Designing a minibinder against a Hoeflea UPF0102 protein

The starting design is a helical minibinder of 92 residues, modelled against the UPF0102 protein HOE425_333191 from Hoeflea. It lies across a target helix and a neighbouring tryptophan-rich loop.

Target sequence: MSAGDRLDRKRRSERKGRRAEWFAAMALMLKGYRIVALRYRTPLGEIDIVARKRDLIAFIEVKARRDLASGVDAVSYSAQRRIQAAGELFIGRQPASASLSWRHDIIVVSPWKWPVHLKDAF

Starting design: EDEDERRRRAFGRRLRRLLSRFRRRLSPRQFEALLRLLRFMFPFFDDDDEDDNAIILFLDRLLRIVDADDDDDKVSRIIANMVPFFPPASAA

Predicted structure:
């Protein structure tokens, strides 16, 4: 396998990952959320999507799967902790943070079904 | 006939039927905004079954929202919220 073939596969995988995140963002916007950030990075962790609906902040982890029957694993415990820590930093930076509630969700994107939105997943 | 050729024709027919339904339900300004959104979206999709189906799923869901007799500006607001997240030249 050539170096060019490995790079091409990596580029394809990155495009598919970005498309999954954008598809999840589109699904959220159809449900009335406003997208606050994509790929929100902090020293403690990264959140795929930060979305808001009224006083609710949803911190979204996107899972892109070709076939849900393949037994897609949940977000690992260590990843959950990092996402939760990043979410706390986000909340602490918001004006009137005491009036906000927040939730950690998972959205599973596949090519053959409308995205599955798992609210309050961790 | 080639399987890829049949797939592309079937996708084209499905897409045209959906756009015709949008054209009847949306004002000319709203329909042009939808077409502009699709032009931003298409560069991020490959010409394959998975991505063709994702486009159809999105349009089917949006049409259900339009058909629910909601606020006439709803599609315009959805499009305005989506455009900043699909930059035409960015690969970041």
């Amino acid at each position: 396998m050539s170096a060019g073939d490995r790079l091409d596969r990596k580029r394809r995988s990155e495009r598919k990952g970005r498309r999954a995140e954008w598809f999840a963002a589109m699904a959220l916007m159809l449900k009335g959320y406003r997208i606050v950030a994509l790929r929100y990075r902090t020293p403690l962790g990264e959140i795929d999507i930060v979305a808001r609906k009224r006083d609710l902040i949803a911190f979204i982890e996107v899972k892109a799967r070709r076939d849900l029957a393949s037994g897609v694993d949940a977000v690992s415990y260590s990843a959950q902790r990092r996402i939760q820590a990043a979410g706390e930093l986000f909340i602490g930076r918001q004006p009137a943070s005491a009036s906000l509630s927040w939730r950690h969700d998972i959205i599973v994107v596949s090519p053959w079904k409308w995205p599955v939105h798992l609210k309050d997943a961790f | 006939e080639d399987e890829d050729e049949r797939r592309r024709r079937a996708f084209g027919r499905r897409l045209r039927r959906l756009l015709s339904r949008f054209r009847r339900r949306l004002s000319p300004r709203q329909f042009e905004a939808l077409l502009r959104l699709l032009r931003f979206m298409f560069p991020f999709f490959d010409d394959d079954d998975e991505d063709d189906n994702a486009i159809i799923l999105f349009l089917d869901r949006l049409l259900r929202i339009v058909d629910a007799d909601d606020d006439d500006d709803k599609v315009s607001r959805i499009i305005a919220n989506m455009v900043p997240f699909f930059p035409p030249a960015s690969a970041a």

The binder's Asp46, Asp48, Glu50 and Asp51 form salt bridges with a basic patch made of the target's Arg15, Lys16 and Arg19. Its third helix runs past the target's Phe23, Met26 and Leu30 and the loop from Pro111 to Trp114, with the second and fourth helices on the flanks.

All structures here are predictions, and each verdict on binding is computed from them, with nothing measured. Every step applies one or more substitutions to the parent sequence, meaning the best design so far, and is compared with it.

The first step, Leu62Val, is predicted to destabilize the complex. Leu62, on the third helix, only grazes the target's Leu30, and the valine variant cannot be placed reliably. Valine is shorter and less suited to helices, but so faint a contact does not settle the cause.

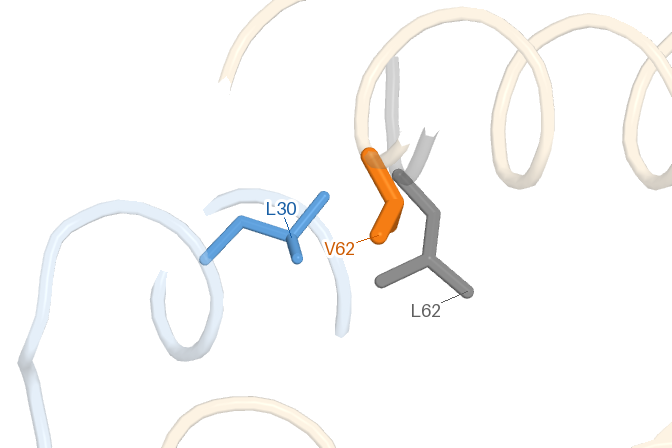
Leu62Val beside the target's Leu30, with the old side chain in gray, the new one in orange and target residues in blue. Throughout, dashed lines are the polar contacts of just the one model drawn; the discussion ignores those that don't recur across predictions.

Glu50Leu is expected to be a weaker binder. Early in the third helix, Glu50 pairs with the target's Lys16 and rests against Pro111 and Trp112. Leucine leaves the binding mode uncertain, perhaps because this parent sequence relies on that charge pair.

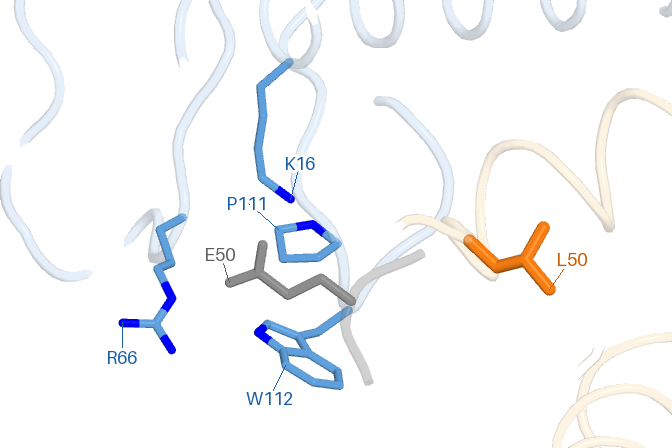
Glu50Leu laid onto the earlier design's pose, with the target's Lys16, Pro111 and Trp112.

Phe58Tyr is predicted to destabilize the complex. Phe58 sits mid-helix against the target's Met26 and Leu30, whereas the variant has no dependable placement. The added hydroxyl may be hard to accommodate on this greasy surface.

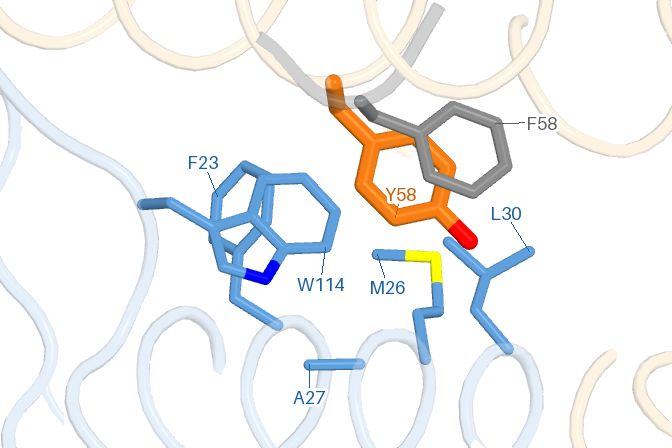
Phe58Tyr among the target's Phe23, Met26, Leu30 and Trp114.

Glu50Leu + Ile78Tyr + Phe86Trp gives what is expected to be a weaker binder. Alongside the loss of the glutamate, it enlarges Ile78, which meets the target's Leu30, and Phe86, which meets Trp22 and Met26. The pose is uncertain, as with Glu50Leu alone, so little can be said about the larger rings.

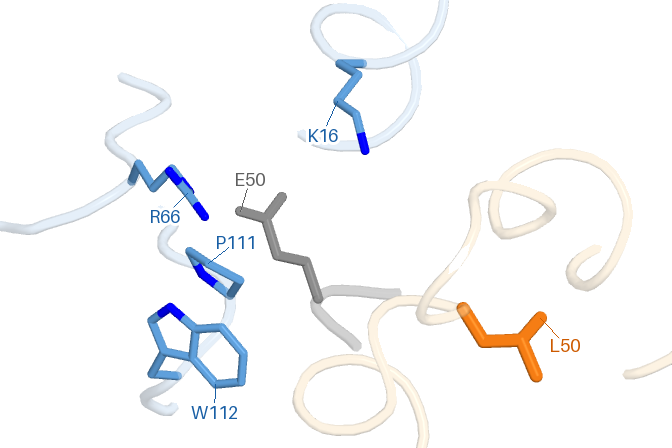
Glu50Leu laid onto the earlier design's pose, near the target's Lys16, Pro111 and Trp112.

Asn53Phe is predicted to stabilize the complex. Asn53, on the third helix, hydrogen bonds to the backbone of the target's Pro111 and touches Trp112. Phenylalanine gives up the bond but keeps the tryptophan contact, where a broad ring is plausibly the better partner. Nearby, the binder's Phe58 now reaches the target's Trp114, and Leu62 settles against Leu30. This variant becomes the parent sequence.

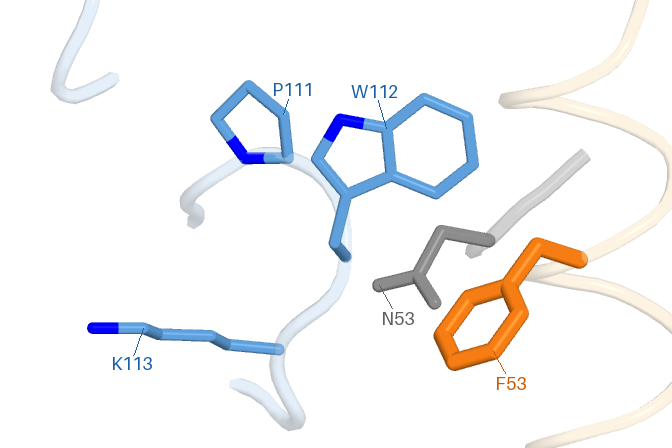
Asn53Phe beside the target's Pro111, Trp112 and Lys113.

Phe45Met + Asp51Asn + Ser90Ala is expected to bind more weakly. Phe45, in the loop after the second helix, lies against the target's Arg19, and methionine loses that contact. Asn51 still touches Arg19 but cannot form the aspartate's salt bridge, while position 90 stays off the interface. A looser hold on the arginine is a likely explanation.

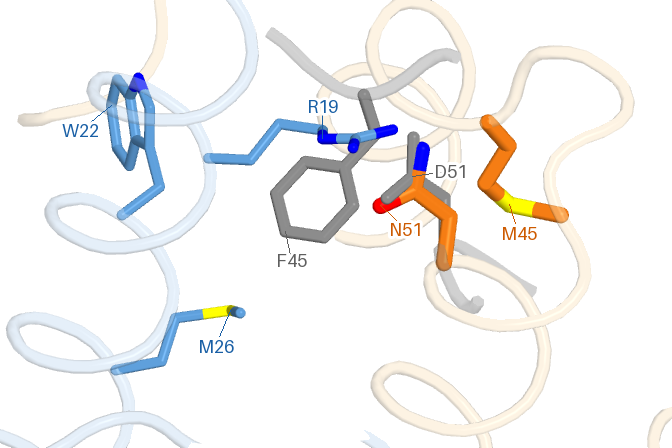
Asp51Asn and Phe45Met with the target's Arg19, Trp22 and Met26.

With Asp49Leu + Phe58Ile + Phe85Val, the prediction is a less stable complex. Leu49 keeps the aspartate's contact with the target's Trp112. Ile58 retains Met26 and Trp114 but trades Leu30 for Phe23, and Val85, in the binder's tail, trades Met29 for Leu38. Shrinking both aromatic side chains may cost useful packing, though the effects cannot be separated.

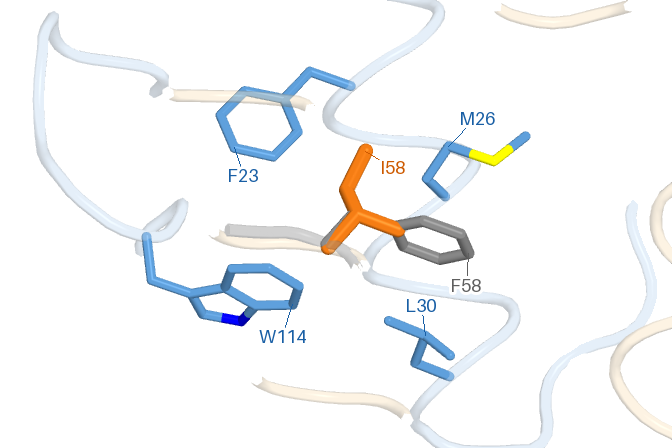
Phe58Ile with the target's Phe23, Met26, Leu30 and Trp114.

Phe45Leu + Asp46Asn + Arg61Gly is predicted to destabilize the complex severely. It removes the ring beside the target's Arg19, the charge paired with Arg15 and the side chain against Trp114. Glycine may also loosen the third helix. No reliable pose emerges to show which loss matters most.

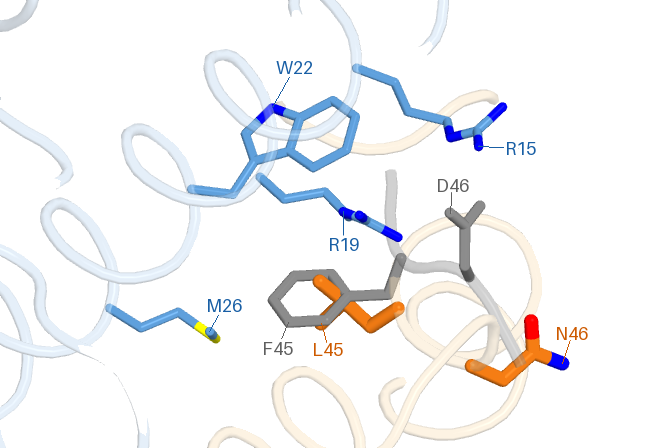
Phe45Leu and Asp46Asn near the target's Arg15, Arg19 and Trp22.

Phe22Leu + Ala54Met + Phe58Trp is expected to be a stronger binder. The binder's position 22, on its first helix, is off the interface either way. Ala54 touches only the target's Phe23, while methionine also reaches Trp112 and Lys113. Trp58 keeps the contacts with Met26, Leu30 and Trp114 and adds a hydrogen bond to the Met26 backbone, something its ring NH can offer and phenylalanine cannot. The two larger side chains probably fill the space between the target's helix and loop better. All three substitutions are carried forward.

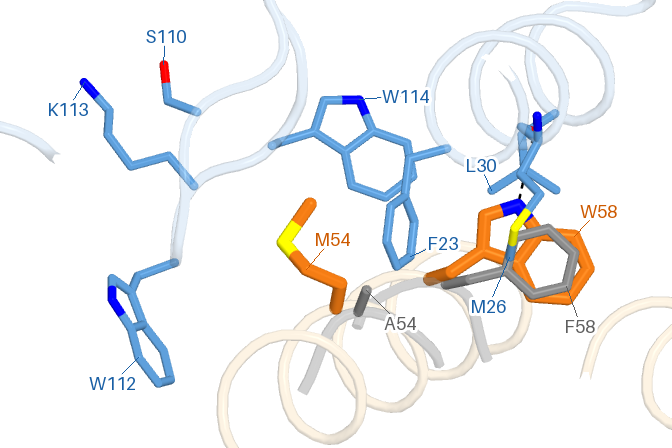
Phe58Trp and Ala54Met with the target's Phe23, Met26, Leu30, Trp112 and Trp114.

Phe44Lys + Phe53Trp + Met54Phe is predicted to stabilize the complex. Lys44, on the second helix, lies against the target's Trp22 as the phenylalanine did. Trp53 extends from Trp112 to Lys113. Phe54 exchanges methionine's contacts with those two residues for Met26, Trp114 and Pro115 while keeping Phe23, so its ring spans the target's helix and loop. The binder's Glu50 also gains a hydrogen bond to the Trp112 backbone. This set enters the parent sequence.

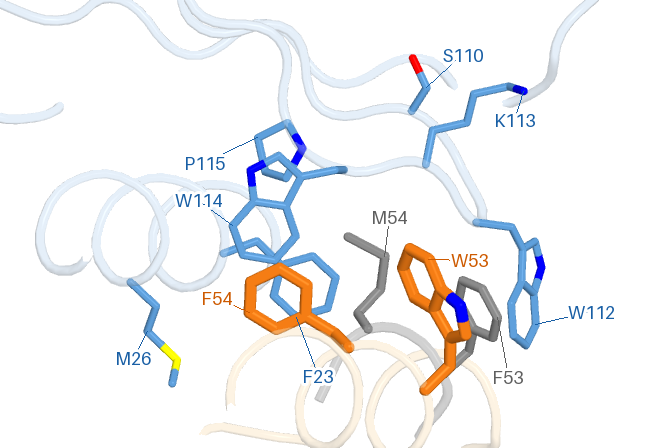
Met54Phe and Phe53Trp with the target's Phe23, Met26, Trp112, Trp114 and Pro115.

Phe54Met on its own is expected to give a weaker binder. Methionine holds only the target's Phe23, losing Met26, Trp114 and Pro115, and the binder shifts position. This reversal isolates position 54 and suggests that the phenylalanine ring helps seat the whole interface.

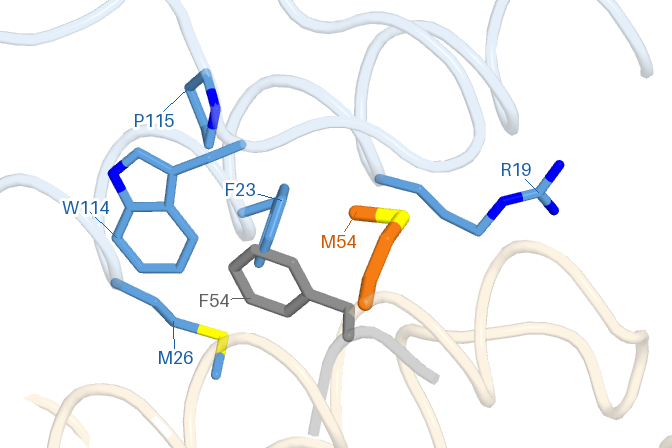
Phe54Met with the target's Phe23, Met26, Trp114 and Pro115.

Leu57Asn leaves the predicted stability about the same. Both side chains touch the target's Trp114 from the third helix, so this position seems able to take a polar residue. The binder's Glu50 loses its backbone hydrogen bond with little apparent cost. The parent sequence keeps leucine.

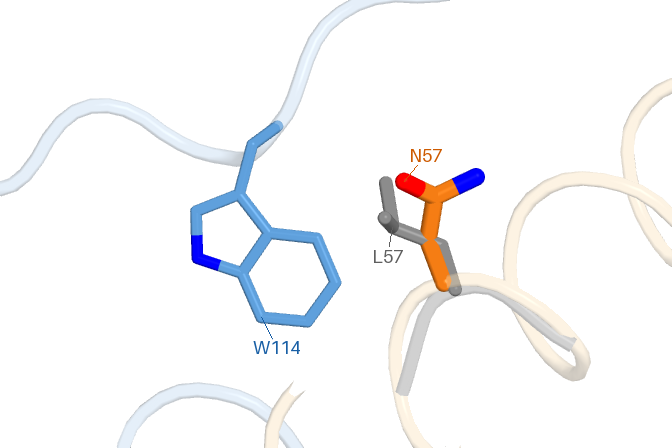
Leu57Asn beside the target's Trp114.

Glu32Arg + Glu50Ile + Trp53Phe is expected to bind about as well as the parent sequence, and is not carried forward. The binder's position 32 stays off the interface. Ile50 loses the glutamate's salt bridge, now with the target's Arg19, and its backbone bond, but nestles against Arg19, Phe23 and Trp112. Phe53 keeps Trp112 and lets go of Lys113. The new packing may offset these losses, and the charge at position 50 appears dispensable in this setting.

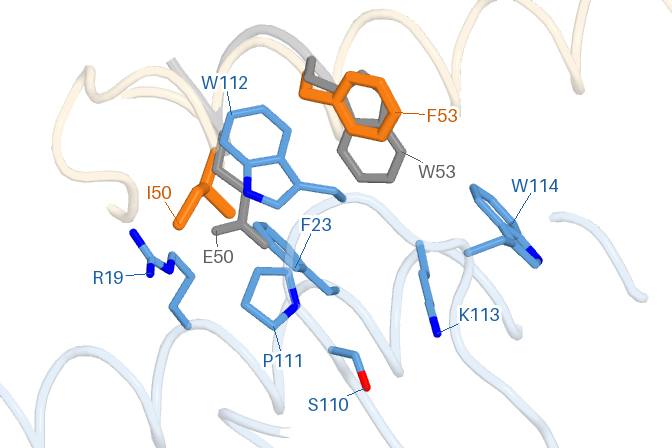
Glu50Ile and Trp53Phe with the target's Arg19, Phe23, Trp112 and Lys113.

Phe86Val makes no appreciable difference to predicted stability. By now this tail residue only brushes the target's Leu38, and valine has no lasting contact, so there is little to lose. The parent sequence is unchanged.

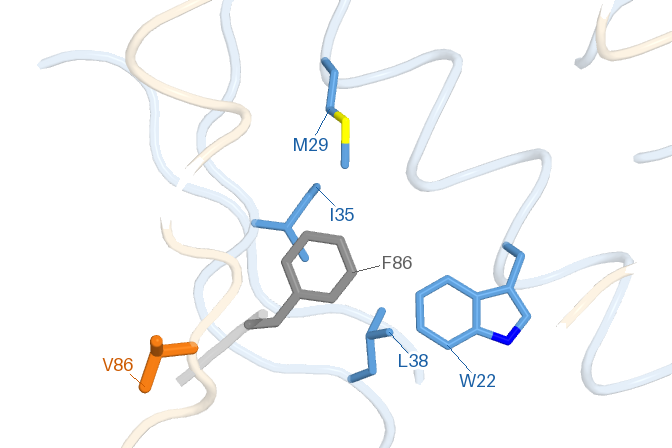
Phe86Val near the target's Trp22, Met29, Ile35 and Leu38.

Glu50Ile + Phe54Met + Lys74Arg is predicted to destabilize the complex. The binder shifts, Met54 keeps only the target's Phe23, and this time Ile50 finds no steady partner. Arg74, on the fourth helix, gains just a glancing contact with Leu30. The result resembles Phe54Met alone, so the missing ring could account for it.

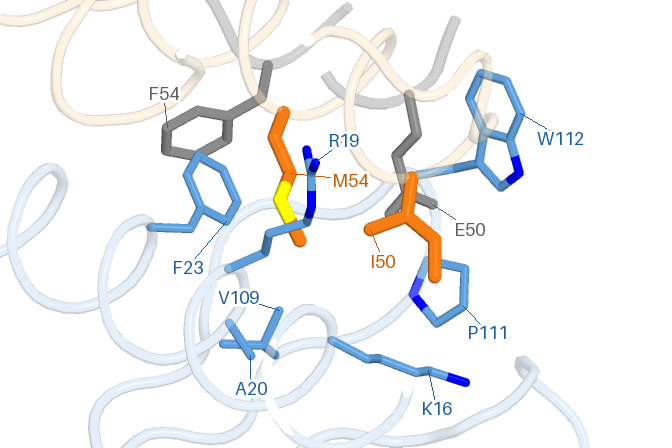
Phe54Met and Glu50Ile with the target's Arg19, Phe23, Pro111 and Trp112.

Glu50Ile + Phe54Met + Pro84Glu is expected to be a much weaker binder. Met54 again holds only the target's Phe23 in a shifted pose, and Ile50 merely skims Lys16. Glu84, in the tail, comes just within reach of Arg34. Losing a rigid proline might add to the damage, but the contacts do not explain the size of the drop.

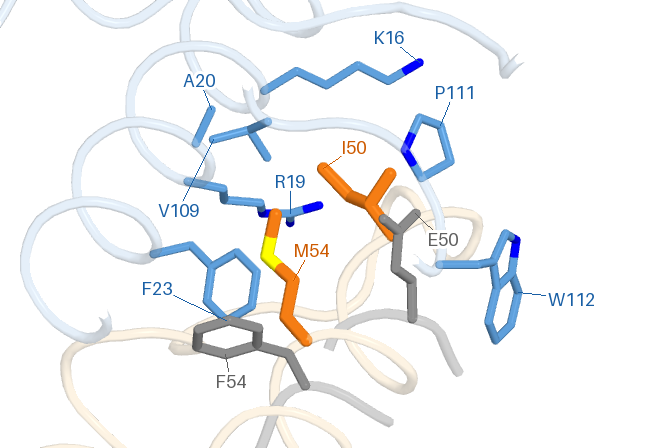
Phe54Met and Glu50Ile near the target's Lys16, Arg19, Phe23 and Trp112.

For Phe54Ala + Leu57Ile + Ala92Leu, the prediction is a far less stable complex. Alanine touches only the target's Phe23, and the binder moves. Ile57 adds Phe23, Trp112 and Lys113 to the leucine's Trp114 contact, while position 92 stays clear of the target. The extra contacts apparently cannot replace the ring at position 54.

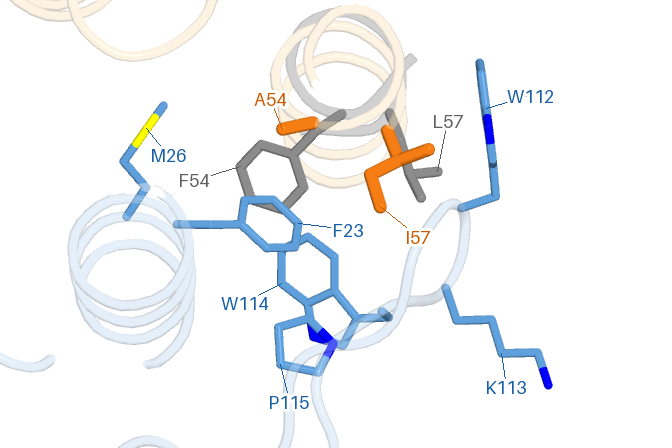
Phe54Ala and Leu57Ile with the target's Phe23, Met26, Trp114 and Pro115.

Arg61Leu + Asn81Asp + Ala92Gln is predicted to destabilize the complex sharply, leaving its arrangement uncertain. In the parent sequence, Arg61 lies against the target's Trp114, and position 92 makes no steady contact. Asn81, on the fourth helix, hydrogen bonds to the backbone of the target's Gly32 and touches Tyr33 and Arg34. Aspartate cannot donate a side-chain hydrogen bond, which may matter here, as may the loss of the long arginine.

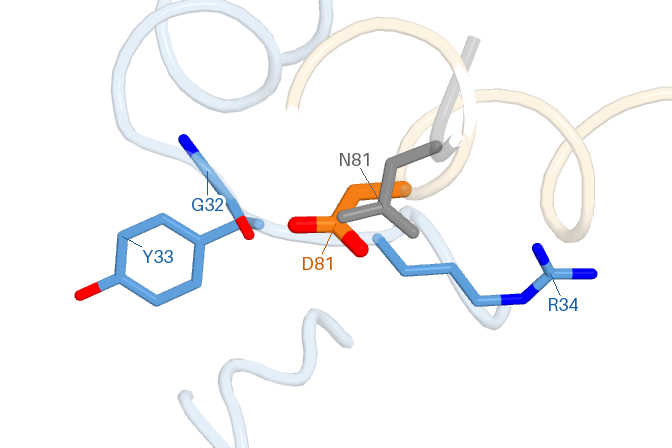
Asn81Asp laid onto the earlier design's pose, with the target's Gly32, Tyr33 and Arg34.

Phe45Asp + Glu50Ala + Phe54Trp is expected to bind far more weakly. Phe45 covers the target's Arg19, Trp22, Phe23 and Met26, but neither Asp45 nor Ala50 keeps a steady contact. Trp54 retains Phe23 and Met26 and loses Trp114 and Pro115 as the binder shifts. Tryptophan may be too bulky here, although the other losses could be enough by themselves.

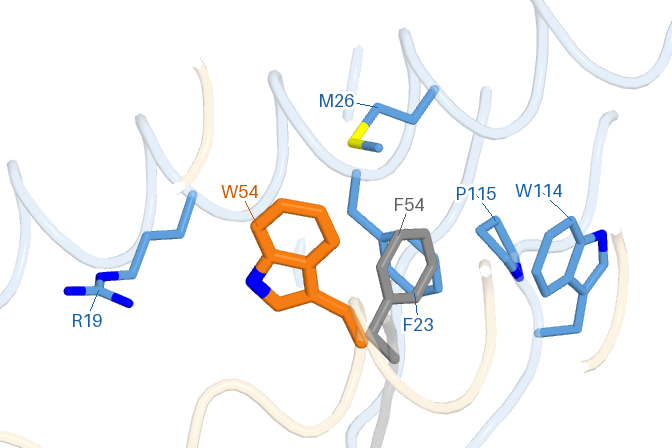
Phe54Trp with the target's Phe23, Met26, Trp114 and Pro115.

The best design overall is the start plus Phe22Leu + Phe44Lys + Asn53Trp + Ala54Phe + Phe58Trp. It has a confidently modelled interface and is expected to be a much stronger binder than the starting design.

Final design: EDEDERRRRAFGRRLRRLLSRLRRRLSPRQFEALLRLLRFMFPKFDDDDEDDWFIILWLDRLLRIVDADDDDDKVSRIIANMVPFFPPASAA

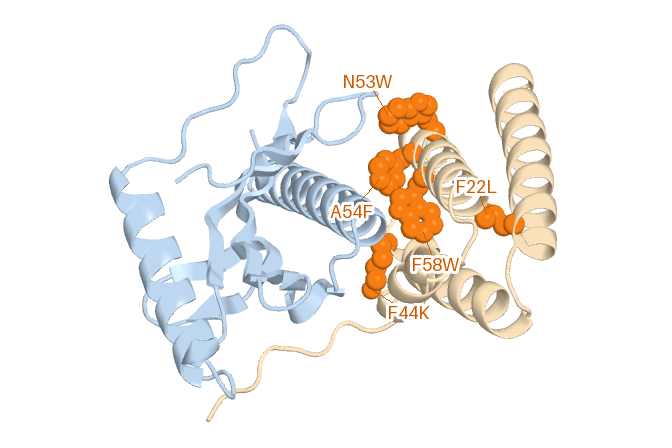
The whole final complex, with the target in pale blue, the binder in pale orange and side chains that differ from the start as orange spheres.

For this target, the predictions favor a cluster of aromatic side chains on the binder's third helix. Position 53 suits phenylalanine or tryptophan against the target's Trp112. Position 54 suits phenylalanine, bridging the target's Phe23 and Met26 to Trp114 and Pro115. Tryptophan at 58, tested only alongside other substitutions, covers the target's Met26, Leu30 and Trp114 and adds a backbone hydrogen bond.

Around that core, the predictions favor keeping Phe45 over the target's helix, Leu62 by its Leu30, and acidic residues at 46, 48 and 51 facing its Arg15 and Arg19. Arg61 and Asn81 also look worth keeping, though like Phe45 and the aspartates they are never changed alone. Positions 57 and 86 appear tolerant, and Glu50 can give way to isoleucine in a design that retains Phe54. The choices the predictions argue against are methionine or alanine in place of Phe54, tyrosine at 58, valine at 62 and, at least in the starting design, leucine at 50.